Client: The target is a MarR bacterial regulatory protein from Pseudomonadota.

Target sequence: MTRKKTSADKGLDFGILPSLAGYQLRLAQIAIFRDFAAALGEFDVTPGLFGVIVIIDANPGLKQSELARAAHLDRSTVVSVIDNLERRRLVERRPAENDRRSNALVLTPDGIALLKKLKRRVGEHEKRLVEHLSEEERVTLVTLLQKIFPEQR

Starting minibinder: MTKKQLKFLGKILIEHAQFHKFMTKSPKKKKQFREIMKIAREQKRLVPKLTEEESLDEFDEIFDMIQEVASQ

A model of the two together, with the target as the first chain:
């Protein structure tokens, strides 16, 4: 049984929870996912898949193993992701010049066109996310998140 | 949110669980994330049979399950 009628309908005291960064990050994360689903759902591109497409575009010729490390995907997952993108004709595999047994990844013209649309929609999503923040506050937020979660990508 | 959007939210949550499964070295946690992914797939199948509010409540619960395992 779910908590369909949560305490959110009541004026409850949440104690120390609102002062905890972890609590606030959890609330923010699900709200972000909901807005992303509304904004990007028609393209059938999840946040992770968007990231994969961006990385391939920025690194034409990237090997599948390098993508797996960069995107934090295990080997079977990265195969499935690339197969999906290839079936959608968004990505092509090409023989790598300095390793004939591995394939280099590039976006197709359709993949490039889709990414252009996705970047616009993600930009609109991001604008809504930070609409109550000044530009200085937005930069500070990103900086503070990076301090809490050091770059591991 | 439309039924289509709700199903897509479910897909996002499955991806989120997959990310956490990758990041942990704990076999126990990997198993827990796999179980949550199964629950999320079933919830996606139930979206047509549920109201929007019911589906959102179930996806909130799935998200909470992911975060609970991740914070152990």
């Amino acid at each position: 049984m779910t908590r369909k009628k949560t305490s959110a309908d009541k004026g409850l005291d949440f104690g120390i929870l609102p002062s905890l960064a972890g609590y606030q990050l959890r609330l923010a994360q699900i709200a972000i996912f909901r807005d992303f689903a509304a904004a990007l759902g028609e393209f059938d591109v999840t946040p992770g898949l968007f990231g994969v497409i961006v990385i391939i575009d920025a690194n034409p010729g990237l090997k599948q193993s390098e993508l797996a490390r960069a995107a934090h995907l295990d080997r079977s997952t990265v195969v499935s992701v690339i197969d999906n993108l290839e079936r959608r004709r968004l990505v092509e595999r090409r023989p790598a010049e300095n390793d004939r047994r591995s394939n280099a990844l590039v976006l197709t013209p359709d993949g490039i066109a889709l990414l252009k649309k996705l970047k616009r929609r993600v930009g609109e999503h991001e604008k809504r996310l930070v609409e109550h923040l000044s530009e200085e506050e937005r930069v500070t937020l990103v900086t503070l998140l990076q301090k809490i979660f050091p770059e591991q990508r | 949110m439309t039924k289509k959007q709700l199903k897509f939210l479910g897909k996002i949550l499955i991806e989120h669980a997959q990310f956490h499964k990758f990041m942990t070295k704990s076999p126990k946690k990997k198993k827990q994330f796999r179980e949550i992914m199964k629950i999320a797939r079933e919830q996606k199948r139930l979206v047509p049979k549920l109201t929007e509010e019911e589906s959102l409540d179930e996806f909130d619960e799935i998200f909470d399950m992911i975060q609970e395992v991740a914070s152990q």

Consultant: All structures and binding changes discussed here are computed predictions, not measurements.

Client: What does Phe19Gln do? The binder's Phe19 rests against target His72.

Consultant: It is predicted to be neutral, so the starting binder remains our reference. Glutamine only grazes His72 and nearby target residues, suggesting that the ring adds little.

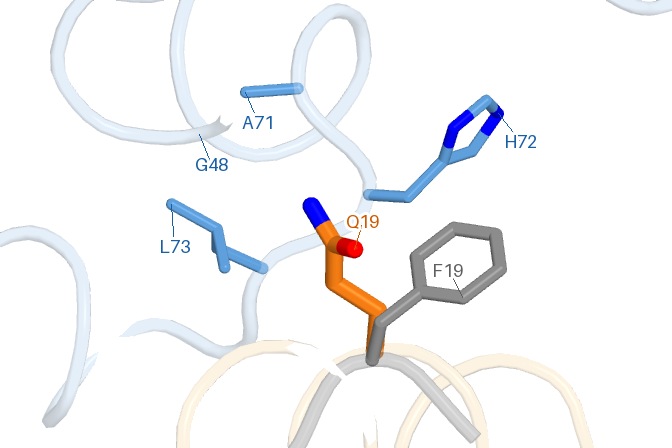
Phe19Gln, with the old side chain in gray, the new in orange, and target Gly48, Ala71, His72 and Leu73 in blue. Each close-up shows one of several predicted models, with close polar atoms joined by dashes; the text goes by what most predictions agree on, which may be fewer bonds.

Client: And Asp57Gln + Phe63Ile? Asp57 brushes target Arg3 and Lys4, while Phe63 lies across target Arg26, Gln29, Ile30 and Phe33.

Consultant: This design underperforms in silico. Gln57 has no stable contact, and Ile63 reaches only target Ile30. Lost packing is a plausible cause, though neither substitution is isolated.

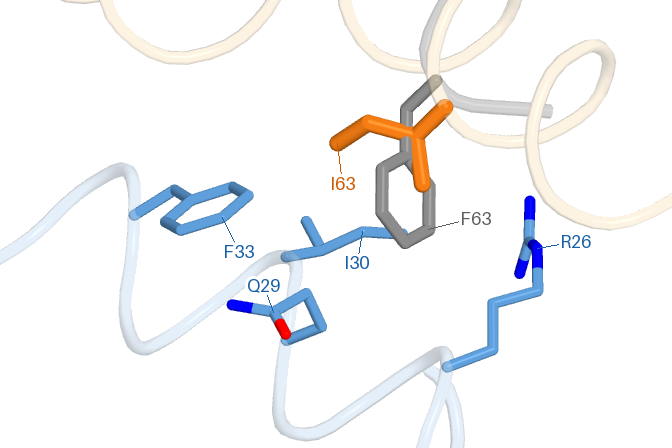
Phe63Ile beside target Arg26, Gln29, Ile30 and Phe33.

Client: What about Phe22Asn + Phe63Tyr? Phe63 covers that same patch, and Phe22 contacts target His72, Leu73 and Asp74.

Consultant: The pair comes out ahead in the prediction and becomes the reference. Asn22 touches target His72 and Leu73 and hydrogen-bonds to the His72 backbone, while Tyr63 preserves the ring's contacts. Either substitution, or both, could be responsible.

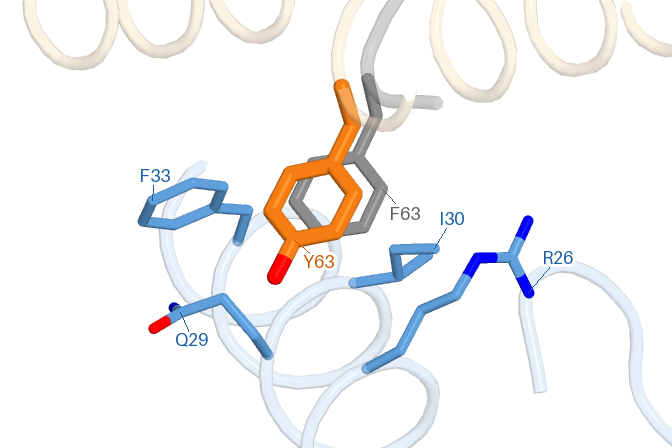
Phe63Tyr beside target Arg26, Gln29, Ile30 and Phe33.

Client: Binder His16 leans on target Phe33. How does His16Ala fare?

Consultant: It is predicted to impair binding. Alanine still meets Phe33, but a methyl group probably covers less of it than a histidine ring does.

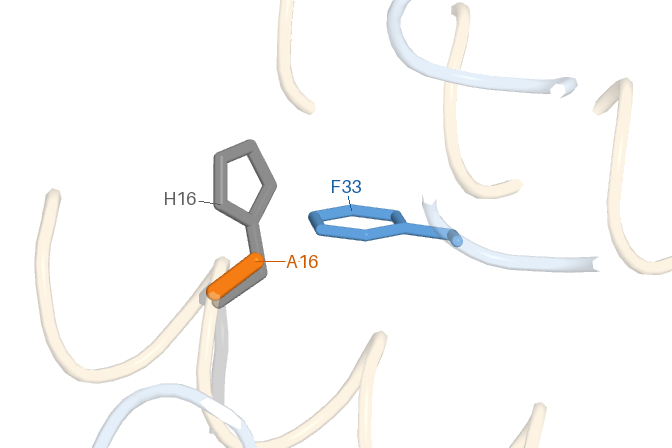
His16Ala with target Phe33.

Client: And Leu9Asp, where leucine sits against target Phe33 and Arg34?

Consultant: That is expected to reduce affinity sharply. No reliable bound arrangement emerges, so the new contacts are unknown. Burying a charge beside Phe33 presumably costs more than nearby Arg34 could repay.

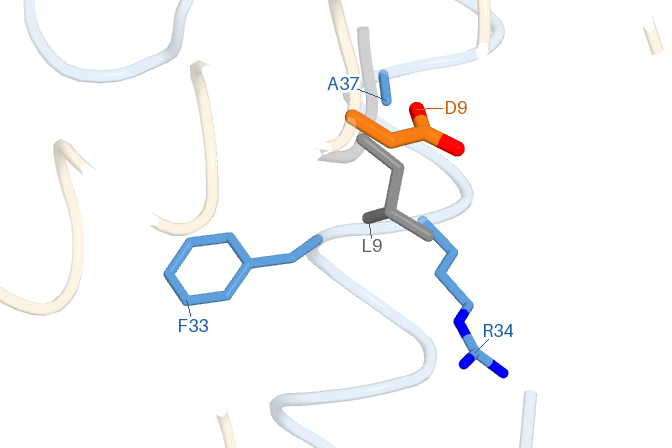
Leu9Asp with target Phe33, Arg34 and Ala37.

Client: What of Glu15Gly + Glu53Asp? Glu15 hydrogen-bonds to target Thr46 and the backbone of Gly48 and Leu49; Glu53 has no lasting target contact.

Consultant: The design comes out far behind in the prediction. Neither new residue holds on to the target. Losing Glu15's hydrogen bonds at the start of a target helix is the likeliest cause, and glycine may also loosen the binder's first helix, though Glu53Asp could contribute.

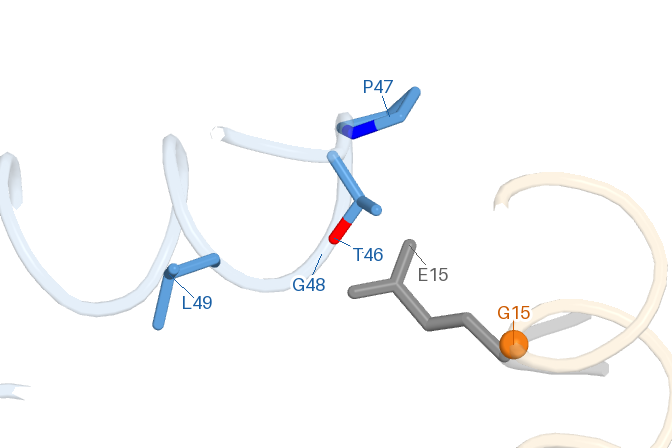
Glu15Gly with target Thr46, Pro47, Gly48 and Leu49.

Client: In the current reference, Asp57 forms a salt bridge with target Arg3. What happens with Asp57Glu?

Consultant: It comes out level in the prediction, and the reference stands. Glutamate loses the bridge, which suggests that this pairing with the target's terminal loop matters little.

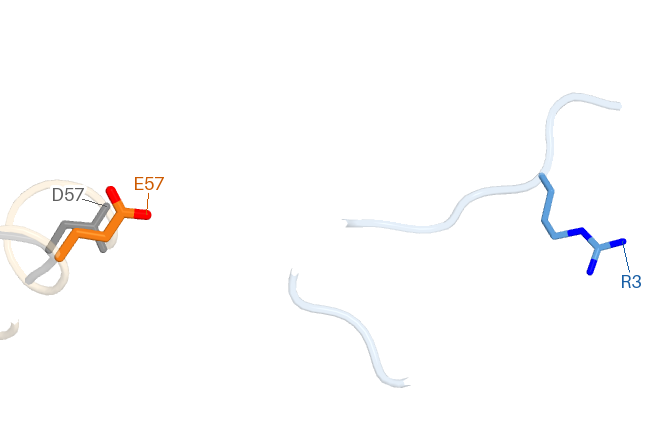
Asp57Glu with target Arg3.

Client: And Gln5Asp + Leu56Met? Gln5 touches target Ala38, and Leu56 touches target Arg34.

Consultant: Together they are predicted to be neutral and are not kept. Each new side chain retains its partner, so both sites appear to allow some variation.

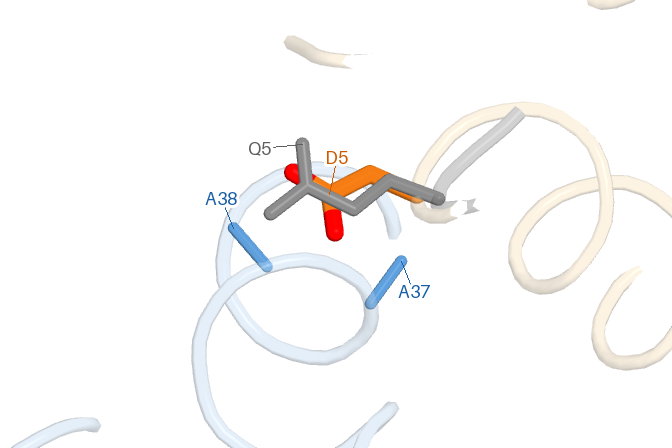
Gln5Asp near target Ala37 and Ala38.

Client: How about Ile12Val + Leu56Lys? Ile12 nestles among target Phe33, Phe36, Ala37, Thr46 and Pro47, with Leu56 against target Arg34.

Consultant: This pair is predicted to be strongly deleterious. The smaller Val12 loses target Phe36 and Ala37, while Lys56 still touches Arg34 but brings a like charge close. Both poorer filling and repulsion may contribute.

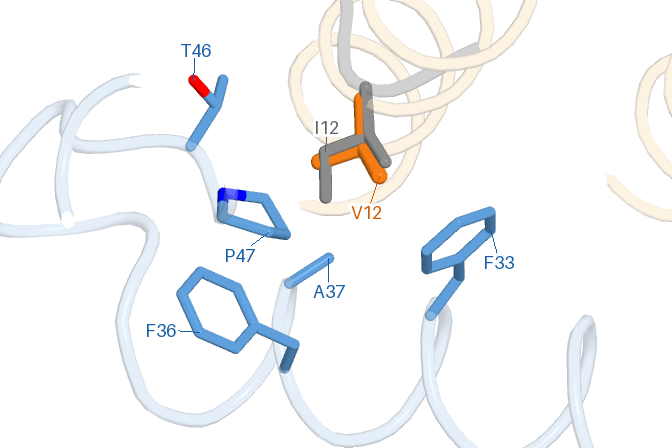
Ile12Val among target Phe33, Phe36, Ala37, Thr46 and Pro47.

Client: Returning to Phe19, which rests on target His72, what does Phe19Leu give?

Consultant: Affinity is expected to stay about the same, so the reference keeps phenylalanine. Leucine merely skims target Ala71 and His72. As with glutamine, the position looks peripheral.

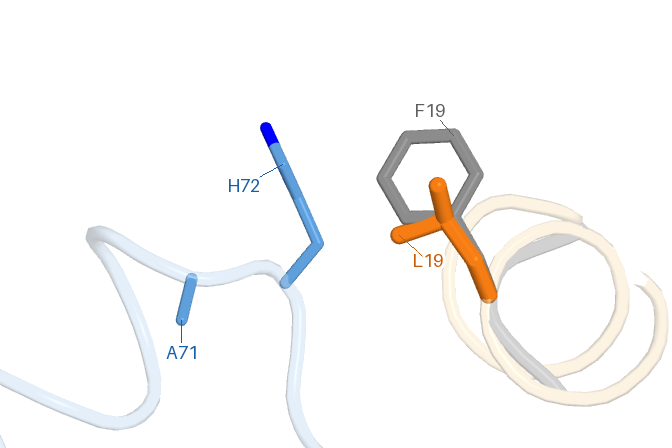
Phe19Leu near target Ala71 and His72.

Client: Binder Asp60 makes a salt bridge with target Arg34. What about Asp60Met?

Consultant: It underperforms in silico. Methionine settles against target Ile30 instead, and that nonpolar contact apparently cannot replace the charge pair.

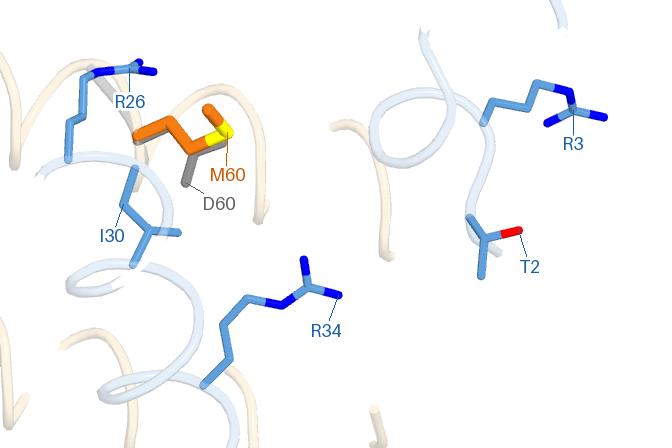
Asp60Met with target residues including Arg26, Ile30 and Arg34.

Client: And Gln5Asn + Tyr63Gln? Gln5 meets target Ala38, and Tyr63 spans target Arg26, Gln29, Ile30 and Phe33.

Consultant: The combination is predicted to be neutral, leaving the reference unchanged. Asn5 hardly reaches the target, Gln63 retains target Gln29 and Ile30, and packing shifts around binder positions 8, 9 and 12. A ring at 63 thus seems dispensable here. Reaching Gln29, which isoleucine fails to do, may matter more.

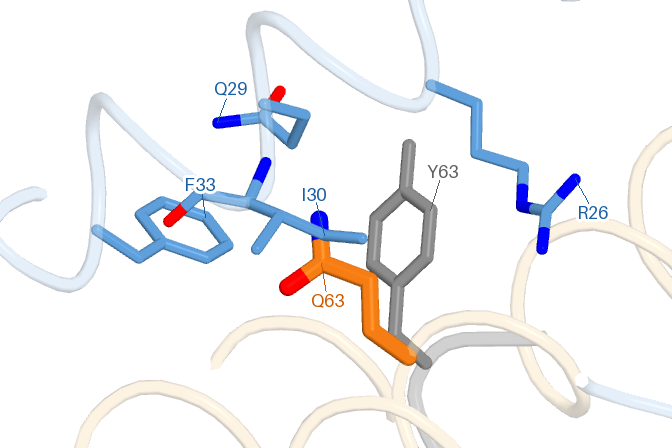
Tyr63Gln beside target Arg26, Gln29, Ile30 and Phe33.

Client: What does Phe8Leu do? Phe8 lies against target Ala37, Gly41, Asp44, Val45 and Thr46.

Consultant: It is predicted to improve binding and joins the reference. Leucine keeps those partners and adds target Leu40. Elsewhere, binder Gln5 gains target Ala37 and binder Lys11 loses target Thr46. A compact, branched side chain probably fits this junction of helix and loop better than a flat ring.

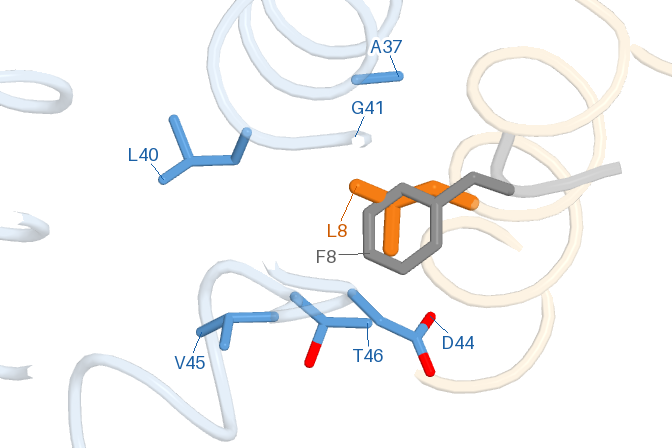
Phe8Leu among target Ala37, Leu40, Gly41, Asp44, Val45 and Thr46.

Client: And Lys11Tyr? Lys11 lies along target Asp44 and forms a salt bridge with it.

Consultant: This one comes out behind in the prediction. Tyrosine makes only glancing contact with target Asp44 and Thr46, so the missing positive charge is the likely cost.

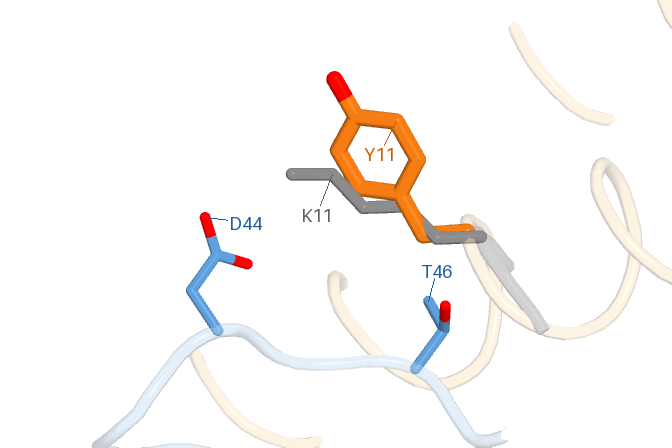
Lys11Tyr with target Asp44 and Thr46.

Client: Gln5 now touches target Ala37 and Ala38, hydrogen-bonding to the latter's backbone. How does Gln5Gly fare?

Consultant: It outperforms the reference in silico and takes its place. Glycine itself scarcely meets the target, but binder Met1 gains target Arg34 and Ala38, and binder Leu9 gains target Ala37. Removing the side chain may give its neighbours room that aspartate and asparagine do not.

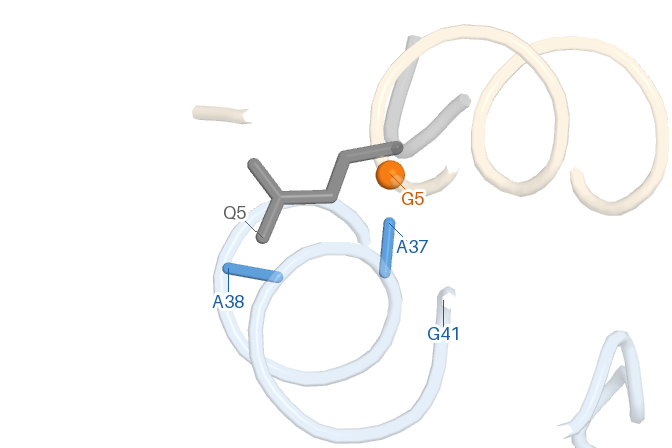
Gln5Gly near target Ala37, Ala38 and Gly41.

Client: What about His16Leu, at the histidine against target Phe33?

Consultant: It is expected to reduce affinity. Leucine only brushes target Gln29 and Phe33, and binder Leu13 and Tyr63 both lose Phe33. Taken with alanine, this suggests that histidine's shape supports the surrounding packing.

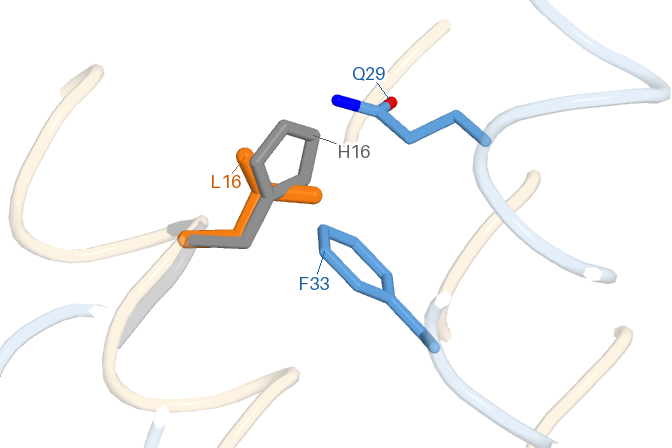
His16Leu with target Gln29 and Phe33.

Client: And Leu8Trp? Leu8 contacts target Ala37, Leu40, Gly41 and Asp44 through Thr46.

Consultant: It is predicted to impair binding severely. Tryptophan hydrogen-bonds to the backbone of target Gly41 but lies against only Ala37 and Gly41, while binder Met1, Leu9 and Lys11 each lose some packing. It is probably too bulky for the site.

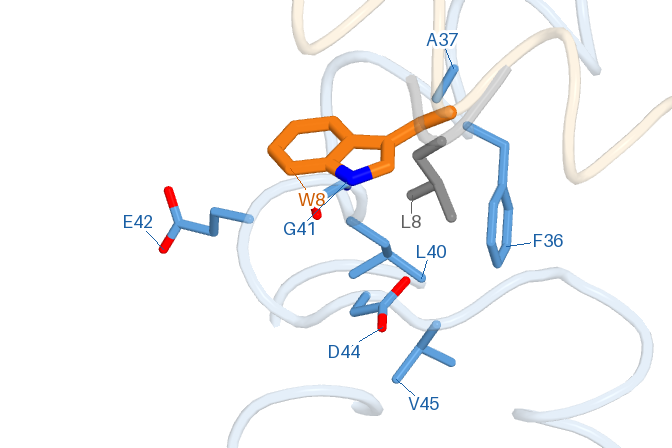
Leu8Trp with target residues including Ala37, Leu40, Gly41, Asp44 and Val45.

Client: Which design is best overall?

Consultant: The one carrying Gln5Gly + Phe8Leu + Phe22Asn + Phe63Tyr, which comes out far ahead of the start in the prediction and has a confidently modelled interface.

Its sequence: MTKKGLKLLGKILIEHAQFHKNMTKSPKKKKQFREIMKIAREQKRLVPKLTEEESLDEFDEIYDMIQEVASQ

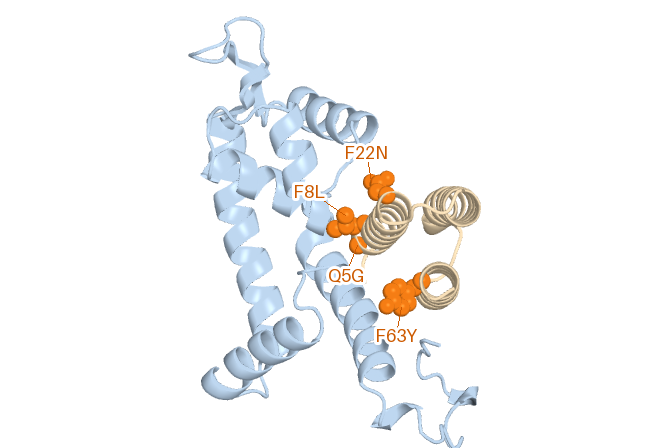
The final complex, with the target in pale blue, the binder in pale orange and side chains that differ from the start as orange spheres.

Client: So what does this target want from a binder?

Consultant: The predictions favor a closely fitted nonpolar face on the binder's first helix, with Leu8, Leu9, Ile12 and Leu13 covering the target surface from Phe33 to Pro47. They prefer histidine at 16, against target Phe33, and glycine at 5. Around that core they favor matched polar partners: binder Lys11 with target Asp44, binder Asp60 with target Arg34, and probably binder Glu15 with target Thr46 and the nearby backbone.

Binder position 63 seems to need enough reach for target Gln29, and in the final model Tyr63 hydrogen-bonds to it and to the backbone of target Arg26. Binder position 19 is tolerant, and Asn22 is not among the final model's firm contacts.

The predictions argue against tryptophan at 8, a negative charge at 9, alanine or leucine at 16, and giving up the salt bridges at 11 and 60. With less certainty, because those substitutions come in pairs, they also disfavor a smaller residue at 12, glycine at 15, a positive charge at 56 and isoleucine at 63.